The target was the integrase catalytic domain of the Schizosaccharomyces pombe transposon Tf2-6 polyprotein: PSERPWESLSMDFITALPESSGYNALFVVVDRFSKMAILVPCTKSITAEQTARMFDQRVIAYFGNPKEIIADNDHIFTSQTWKDFAHKYNFVMKFSLPYRPQTDGQTERTNQTVEKLLRCVCSTHPNTWVDHISLVQQSYNNAIHSATQMTPFEIVHRYS

The starting design was a 64-residue minibinder: MGESEKARIRRMLEKRLNELAKKFYLVDMEVEYDFKEKGQPITKEQQETIDRLQEEIKEVLRGL

Predicted starting complex, target first:
């Protein structure tokens, strides 16, 4: 397991979204150490090259090269373009097994918490959810920040 | 009613949304901790809290 932020990341696409401002999908990157997230609206037609540029601009530019990225076995992340990108920036791709819903439903909720708030947004703002993405991202990251500000005593009581 | 008042109301709703979203995320983190560290699935009380928070969040969003 990673002992430093932004060294071990997870990536996912959320593709069951109504069209908003020309976007119908969301690219999600989560730092597995801190659980902080970066959310980028995109389209279902995004290519491996476009995904690599987006990752470079929104993640690598701010936090440097990761050591590893965990993603599902999506055609983008298994493409030669993406393999060349990983080699260029010296990180390792790791592919998660298809999720086994009967055994890990509780654990997967944490990895998809951002998606749950986004679904609330889409239920009320189906045509304009893109306008709320900065709020969704900020509120999630604020909750993460607040959790790390707890004293050791508060943390033990909250999580015990 | 001026645009200044509309901006004030929007900021109030965004502040409330952040508060509700924070509570929602913290309960979800508690559920993960209980499962990973104690082997406990989500409780009925935790599920009811999550459901209530989602409805409150939707109500605030309807005002935006």
């Amino acid at each position: 397991p990673s002992e430093r932020p932004w060294e071990s990341l997870s990536m996912d696409f959320i593709t069951a979204l109504p069209e908003s401002s020309g976007y119908n999908a969301l690219f999600v990157v989560v730092d597995r150490f801190s659980k902080m997230a970066i959310l980028v609206p995109c389209t279902k037609s995004i290519t491996a090259e476009q995904t690599a540029r987006m990752f470079d601009q929104r993640v690598i530019a701010y936090f440097g090269n990761p050591k590893e990225i965990i993603a599902d076995n999506d055609h983008i992340f298994t493409s030669q373009t993406w393999k060349d990108f990983a080699h260029k920036y010296n990180f390792v791709m790791k592919f998660s097994l298809p999720y086994r819903p009967q055994t890990d439903g509780q654990t997967e909720r944490t990895n998809q918490t951002v998606e749950k708030l986004l679904r609330c947004v889409c239920s009320t703002h189906p045509n304009t959810w893109v306008d709320h993405i900065s709020l969704v991202q900020q509120s999630y990251n604020n909750a993460i920040h607040s959790a790390t500000q707890m004293t050791p005593f508060e943390i033990v009581h909250r999580y015990s | 009613m001026g645009e200044s008042e509309k901006a004030r109301i929007r900021r109030m709703l965004e502040k409330r949304l952040n508060e509700l979203a924070k509570k929602f995320y913290l309960v979800d983190m508690e559920v993960e901790y209980d499962f990973k560290e104690k082997g406990q699935p989500i409780t009925k009380e935790q599920q009811e809290t999550i459901d209530r928070l989602q409805e409150e969040i939707k109500e605030v969003l309807r005002g935006l």

The site was a largely helical surface, which the binder met with two helices of its own. On the first, Tyr25 lay among target Thr113, Leu117, Ser139, Tyr140 and Ala143, while Asp28 formed a hydrogen bond with target Thr113 and a salt bridge with target Lys116. The second ran past target Cys120 and placed Leu61 against target Val121, Thr124 and His125. Every structure and every effect on binding described here came from a computational prediction, and none was measured.

## Candidate 1: position 22

Changing binder Lys22 to Leu made the predicted affinity far lower. The lysine, on the first helix, had only grazed target Asn142 and Ala143, yet with leucine the binder could no longer be placed reliably. Such slight contacts did not explain so large a loss, and the starting design was kept.

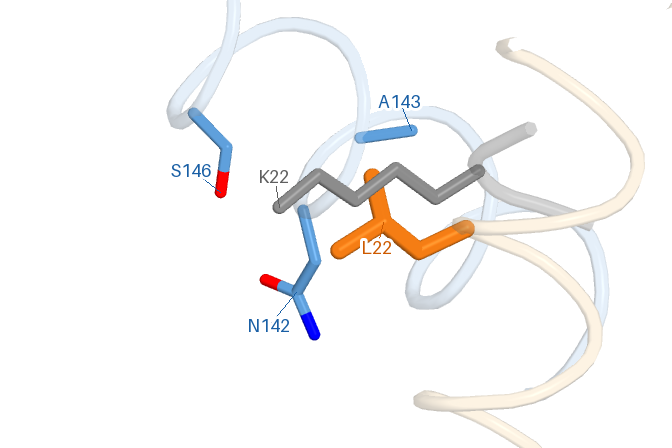
Binder Lys22 to Leu beside target Asn142, Ala143 and Ser146, with the old side chain gray, the new one orange and the target residues blue. These views use one predicted model apiece and draw its polar contacts as dashes; the discussion ignores those that don't recur across predictions.

## Candidate 2: positions 10 and 35

With Arg10 to His and Phe35 to Thr, the binder underperformed the start in silico. Arg10 had made no persistent contact, and Phe35 had merely brushed target Thr103 and Gln106. The new complex was too uncertain to show which of these first-helix mutations mattered, and both were dropped.

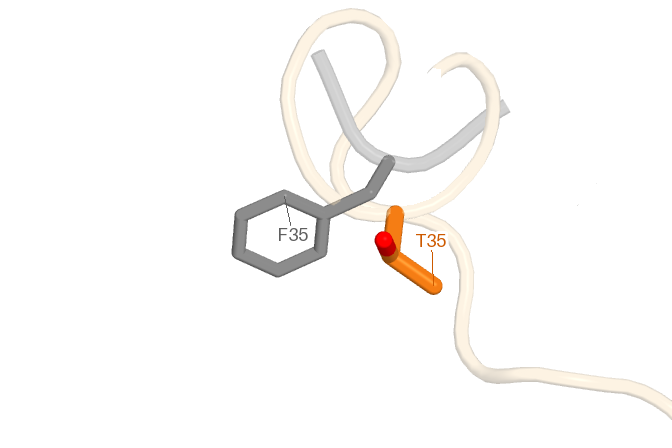
Binder Phe35 to Thr, with the old binder laid onto the new pose and no target residue near enough to draw.

## Candidate 3: positions 10 and 22

Arg10 to Thr together with Lys22 to Tyr was computed to be unfavorable. Position 10 still had no stable partner, while Tyr22 rested on target Ala143 and Ile144. The binder shifted, gaining contacts at target Ser139, but its Tyr25 left target Tyr140 and Ala143, and its Ile57 left target Leu117. The new packing may not have repaid the rearrangement, and the start remained the best design so far.

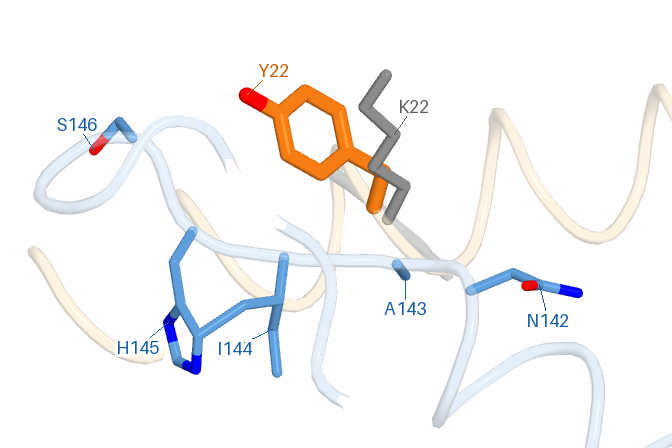
Binder Lys22 to Tyr with the target stretch from Asn142 to Ser146.

## Candidate 4: position 62

Arg62 to Asn probably lowered the predicted affinity and was not kept. Near the end of the second helix, the asparagine settled against target Thr124, which the arginine had hardly reached. The binder also moved, and although its Asn18 gained a hydrogen bond to target Ser139, its Asp28 lost the salt bridge to target Lys116. Losing that charge pair may have outweighed the gains.

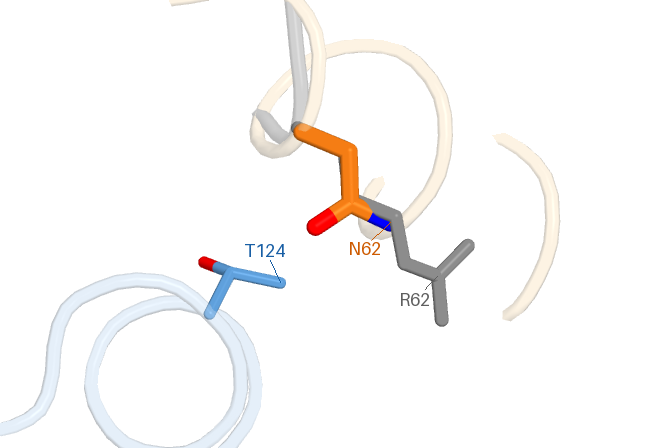
Binder Arg62 to Asn next to target Thr124.

## Candidate 5: positions 21, 25, 33 and 57

A candidate carrying Ala21 to Gln, Tyr25 to Phe, Tyr33 to Trp and Ile57 to Met was predicted to bind more weakly than the start and was set aside. No dependable pose emerged. Glutamine may have crowded the space by target Leu117 and Ser139, but the binder also lost the Tyr25 hydroxyl and the isoleucine that had leaned on target Leu117. Binder Tyr33 had no lasting contact. The effects could not be separated.

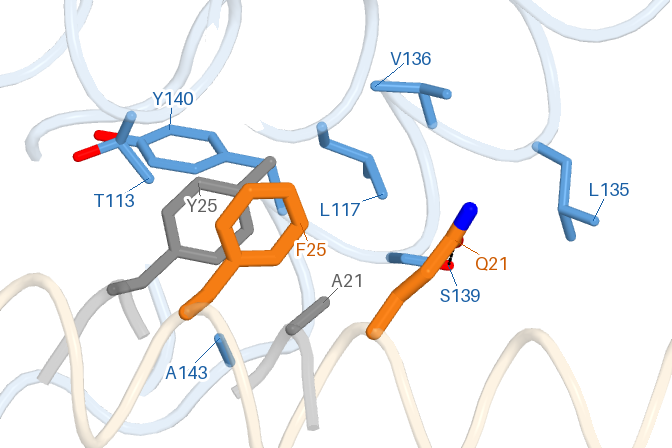
Binder Tyr25 to Phe and Ala21 to Gln among target residues including Thr113, Leu117, Ser139 and Tyr140.

## Candidate 6: positions 25, 28, 32 and 62

Tyr25 to Asp, Asp28 to Lys, Glu32 to Gln and Arg62 to Thr together underperformed the start by a wide margin in silico and were discarded. With no trustworthy new pose, only the old contacts offered clues. A small acid replaced a well-packed ring, and a positive charge replaced the partner of target Lys116, where repulsion would be expected. These seemed likelier causes than the changes at binder Glu32 and Arg62, which had scarcely met the target.

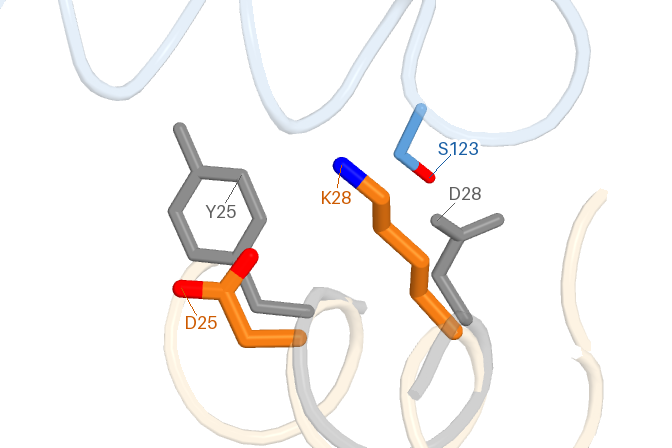
Binder Tyr25 to Asp and Asp28 to Lys, with the old binder superposed on the new pose and target Ser123 drawn.

## Candidate 7: position 61

The single mutation Leu61 to Phe raised the predicted affinity greatly, giving a new best design so far. Like the leucine, the ring lay against target Val121, Thr124 and His125, and the backbone hydrogen bond to His125 survived. It gave up target Cys120 and reached target His132.

The binder also repositioned. Its Leu17, Asn18 and Ala21 engaged target Ser139, while its Tyr25 withdrew from target Thr113, Tyr140 and Ala143. In this sequence, the larger aromatic side chain may have better suited the valine and histidines around it and helped seat the first helix.

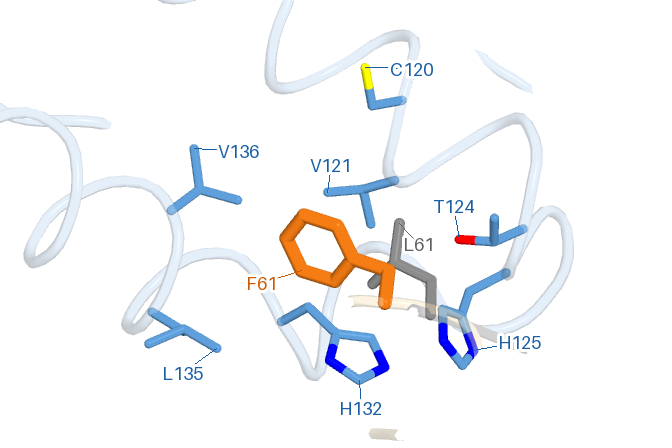
Binder Leu61 to Phe with target residues including Cys120, Val121, Thr124, His125 and His132.

## Candidate 8: positions 24 and 58

Adding Phe24 to Leu and Lys58 to Ala gave a binder predicted to bind more tightly, and both were carried forward with Phe61. Phe24 had covered target Lys116 and Leu117, whereas Leu24 sat on target Thr113 and Lys116. Ala58 surrendered most of the lysine's contact with target Cys120, Ser123 and Thr124. Meanwhile binder Gln54 reached target Lys116, and binder Phe61 reached target Cys120. Smaller side chains may have let their neighbors settle closer, though neither mutation was tested alone.

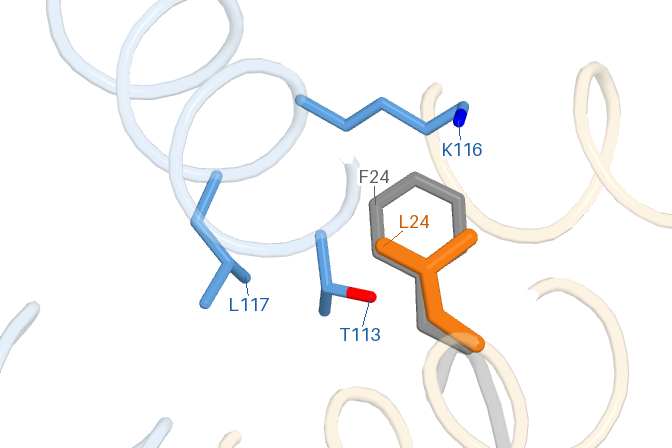
Binder Phe24 to Leu beside target Thr113, Lys116 and Leu117.

## Candidate 9: positions 10 and 18

Arg10 to Phe and Asn18 to Phe left the predicted affinity about level with candidate 8, which stayed in place. Phe10 found no consistent partner. Phe18 exchanged the hydrogen bond to target Ser139 for packing across target Gln138, Ser139 and Asn142. On this polar patch, the extra coverage was perhaps worth about as much as the bond it replaced.

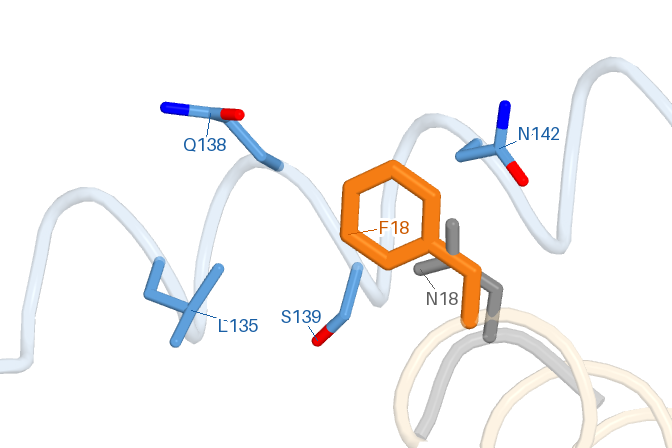
Binder Asn18 to Phe with target Leu135, Gln138, Ser139 and Asn142.

## Candidate 10: position 36

Lys36 to Phe was computed to be roughly neutral and was not retained. The lysine had skimmed target Thr107, and the ring lay on target Glu108 instead, while binder Val27 picked up target Tyr159. A charged residue at the rim of the site presumably offered a hydrophobic ring little reward.

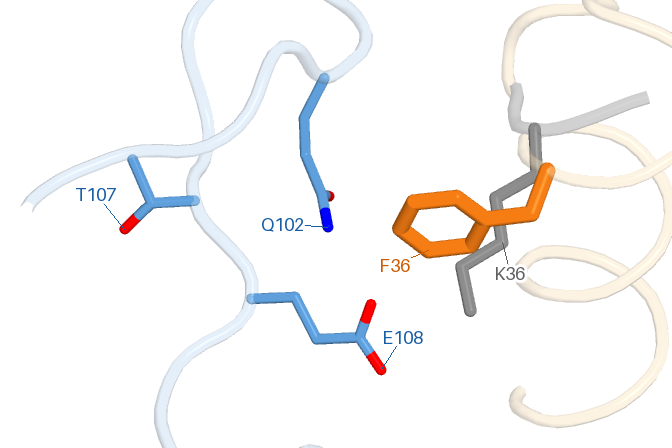
Binder Lys36 to Phe near target Gln102, Thr107 and Glu108.

## Candidate 11: positions 22, 26, 58 and 64

Combining Lys22 to Trp, Leu26 to Phe, Ala58 to Ile and Leu64 to Thr gave a far lower predicted affinity than candidate 8, so none was kept. Trp22 held target Ala143 and traded target Ser146 for Ala147, Phe26 had no steady partner, Ile58 met target Cys120, and Thr64 stayed peripheral. Binder Phe61 lost its backbone hydrogen bond to target His125, and binder Ala21 and Tyr25 lost target Ser139 and Ala147, respectively. The combined bulk may have disturbed the seating of both helices.

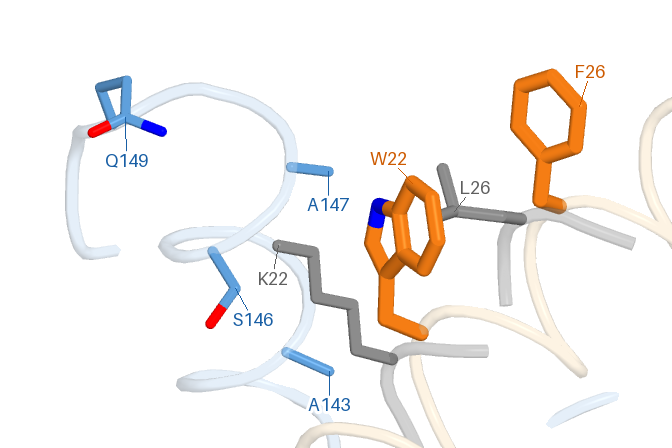
Binder Lys22 to Trp and Leu26 to Phe with target Ala143, Ser146, Ala147 and Gln149.

## Candidate 12: positions 14, 36, 61 and 64

With Glu14 to Lys, Lys36 to Arg, Phe61 to Leu and Leu64 to Phe, the binder roughly matched candidate 8 in silico and did not replace it. Leu61 preserved the packing on target Cys120, Val121 and Thr124 but lacked the bond to target His125. Lys14 and Arg36 formed hydrogen bonds with target Gln138 and Gln106, respectively, and Phe64 leaned on target Leu135. These additions may have compensated for removing the ring at position 61.

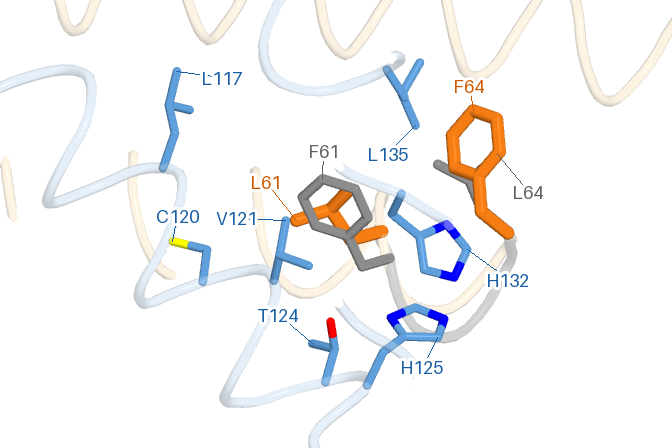
Binder Phe61 to Leu and Leu64 to Phe with target residues including Val121, His125, His132 and Leu135.

## Candidate 13: positions 24, 25, 62 and 64

The set of Leu24 to Gln, Tyr25 to Val, Arg62 to Ser and Leu64 to Asp was computed to be strongly unfavorable, leaving candidate 8 ahead. Gln24 hardly touched target Thr113 and Lys116, Ser62 drew back from target Thr124, and Asp64 had no stable contact. Val25 still found target Tyr140, Ala143 and Ile144, but binder Ile50 and Ile57 came away from target Lys116 and Leu117. Thinner nonpolar packing along that target helix was a plausible cause.

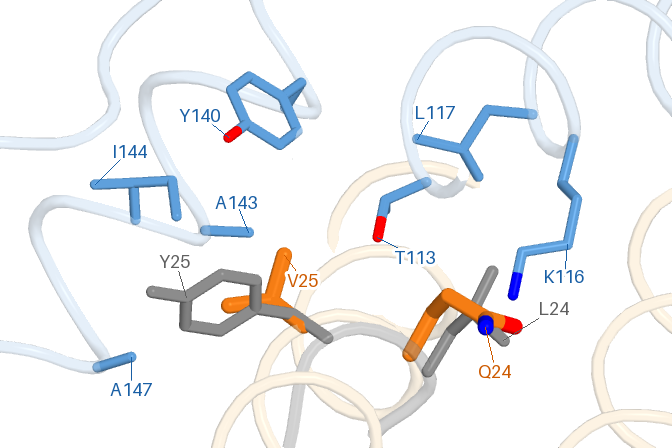
Binder Tyr25 to Val and Leu24 to Gln with target residues including Thr113, Lys116, Tyr140 and Ile144.

## Candidate 14: positions 14, 22, 36 and 61

After Glu14 to Ile, Lys22 to Tyr, Lys36 to Glu and Phe61 to Leu, predicted affinity was essentially unchanged, and candidate 8 remained the best design so far. Ile14 stayed on target Leu135, and Leu61 again lacked the bond to target His125. Tyr22 extended to target Ala147 and Met150, while Glu36 hydrogen-bonded to the backbone of target Gln106. Gains along the first helix may have balanced a loss on the second.

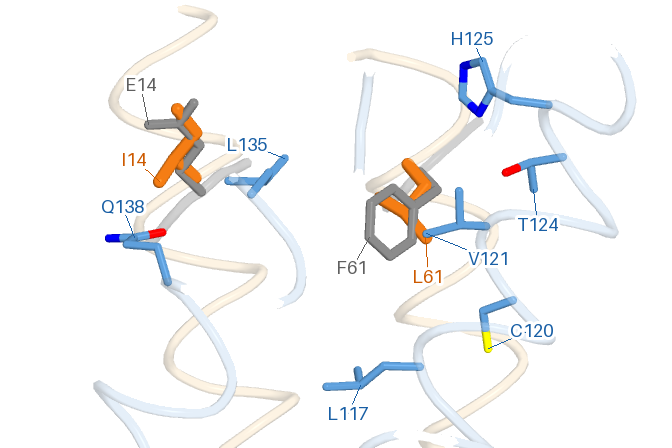
Binder Phe61 to Leu and Glu14 to Ile with target residues including Cys120, Val121, His125 and Leu135.

## Candidate 15: positions 22, 36, 54 and 58

Lys22 to Leu, Lys36 to Phe, Gln54 to Met and Ala58 to Glu together slightly outperformed candidate 8 in silico, and all were kept. Leu22 retained target Ala143 and Ser146 and added Ala147 and Met150, a mostly nonpolar patch suited to leucine. Met54 lay along target Lys116, Arg119 and Cys120, the arginine being a new partner. Glu58 rested against target Cys120 and Thr124, while Phe36 only brushed target Thr107.

Broader packing may explain the small gain, but no single mutation could be credited. Leu22 alone had been very unfavorable in the starting design, so its effect apparently depended on the surrounding sequence and pose.

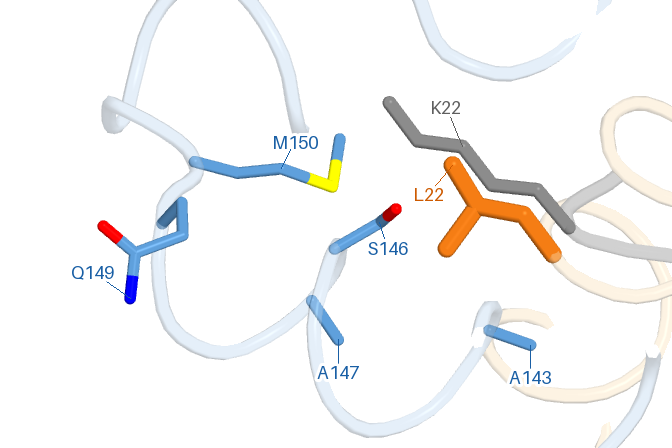
Binder Lys22 to Leu with target Ala143, Ser146, Ala147, Gln149 and Met150.

## Candidate 16: positions 14, 26, 28 and 61

A binder with Glu14 to Asp, Leu26 to Val, Asp28 to Ile and Phe61 to Tyr was predicted to bind far more weakly than candidate 15. Its placement was unreliable, so the reasons could only be inferred. Isoleucine could not reproduce the aspartate's polar bonds to target Thr113 and Lys116, and tyrosine added a hydroxyl to a ring lodged near target Val121. Shortening binder residue 14 may have cost contact with target Leu135, and shortening residue 26 contact with target Met150 and Arg158.

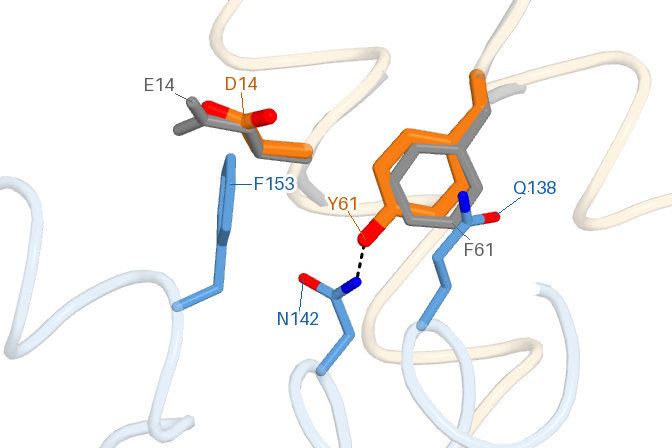
Binder Phe61 to Tyr and Glu14 to Asp, with the old binder overlaid on the new pose and target Gln138, Asn142 and Phe153 drawn.

## The design and its site

Candidate 15 was the best overall, with a confidently modelled interface and a far higher predicted affinity than the start: MGESEKARIRRMLEKRLNELALKLYLVDMEVEYDFFEKGQPITKEQQETIDRLMEEIEEVFRGL

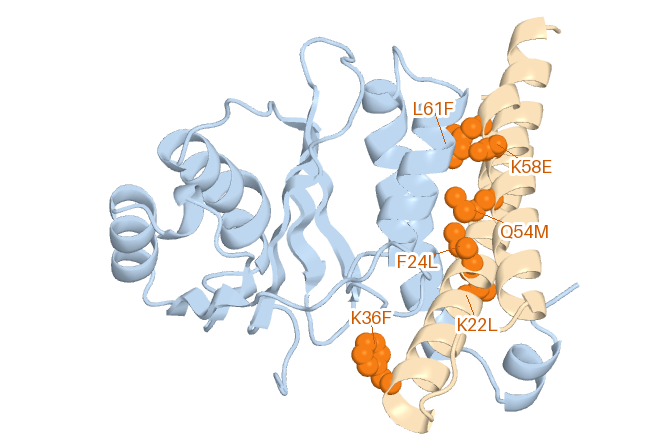
The whole final complex, with the target pale blue, the binder pale orange and side chains that differ from the start as orange spheres.

On the binder's second helix, the predictions favored phenylalanine at position 61, against target Cys120, Val121, Thr124 and His125. This was the only gain traced to a single mutation, although leucine kept pace when accompanied by other changes. Nonpolar Ile50, Met54 and Ile57 continued the binder's packing over target Lys116, Leu117 and Cys120.

On the first helix, the favored design had an acid at position 28 for target Thr113 and Lys116, leucine at 24 beside it, and tyrosine at 25 on target Ile144 and Ala147. Binder Leu17, Asn18 and a small Ala21 surrounded target Ser139, leucines at 22 and 26 covered target Met150, and binder Glu30 paired with target Arg158.

The predictions went against combinations that removed the acid at 28, put small or polar residues at 24 and 25, or added bulk at 22, 26 and 58 together. Extra aromatic rings at binder positions 10, 18 and 36 brought no evident benefit, so the computed preference was for well-fitted nonpolar packing around a preserved salt bridge to target Lys116.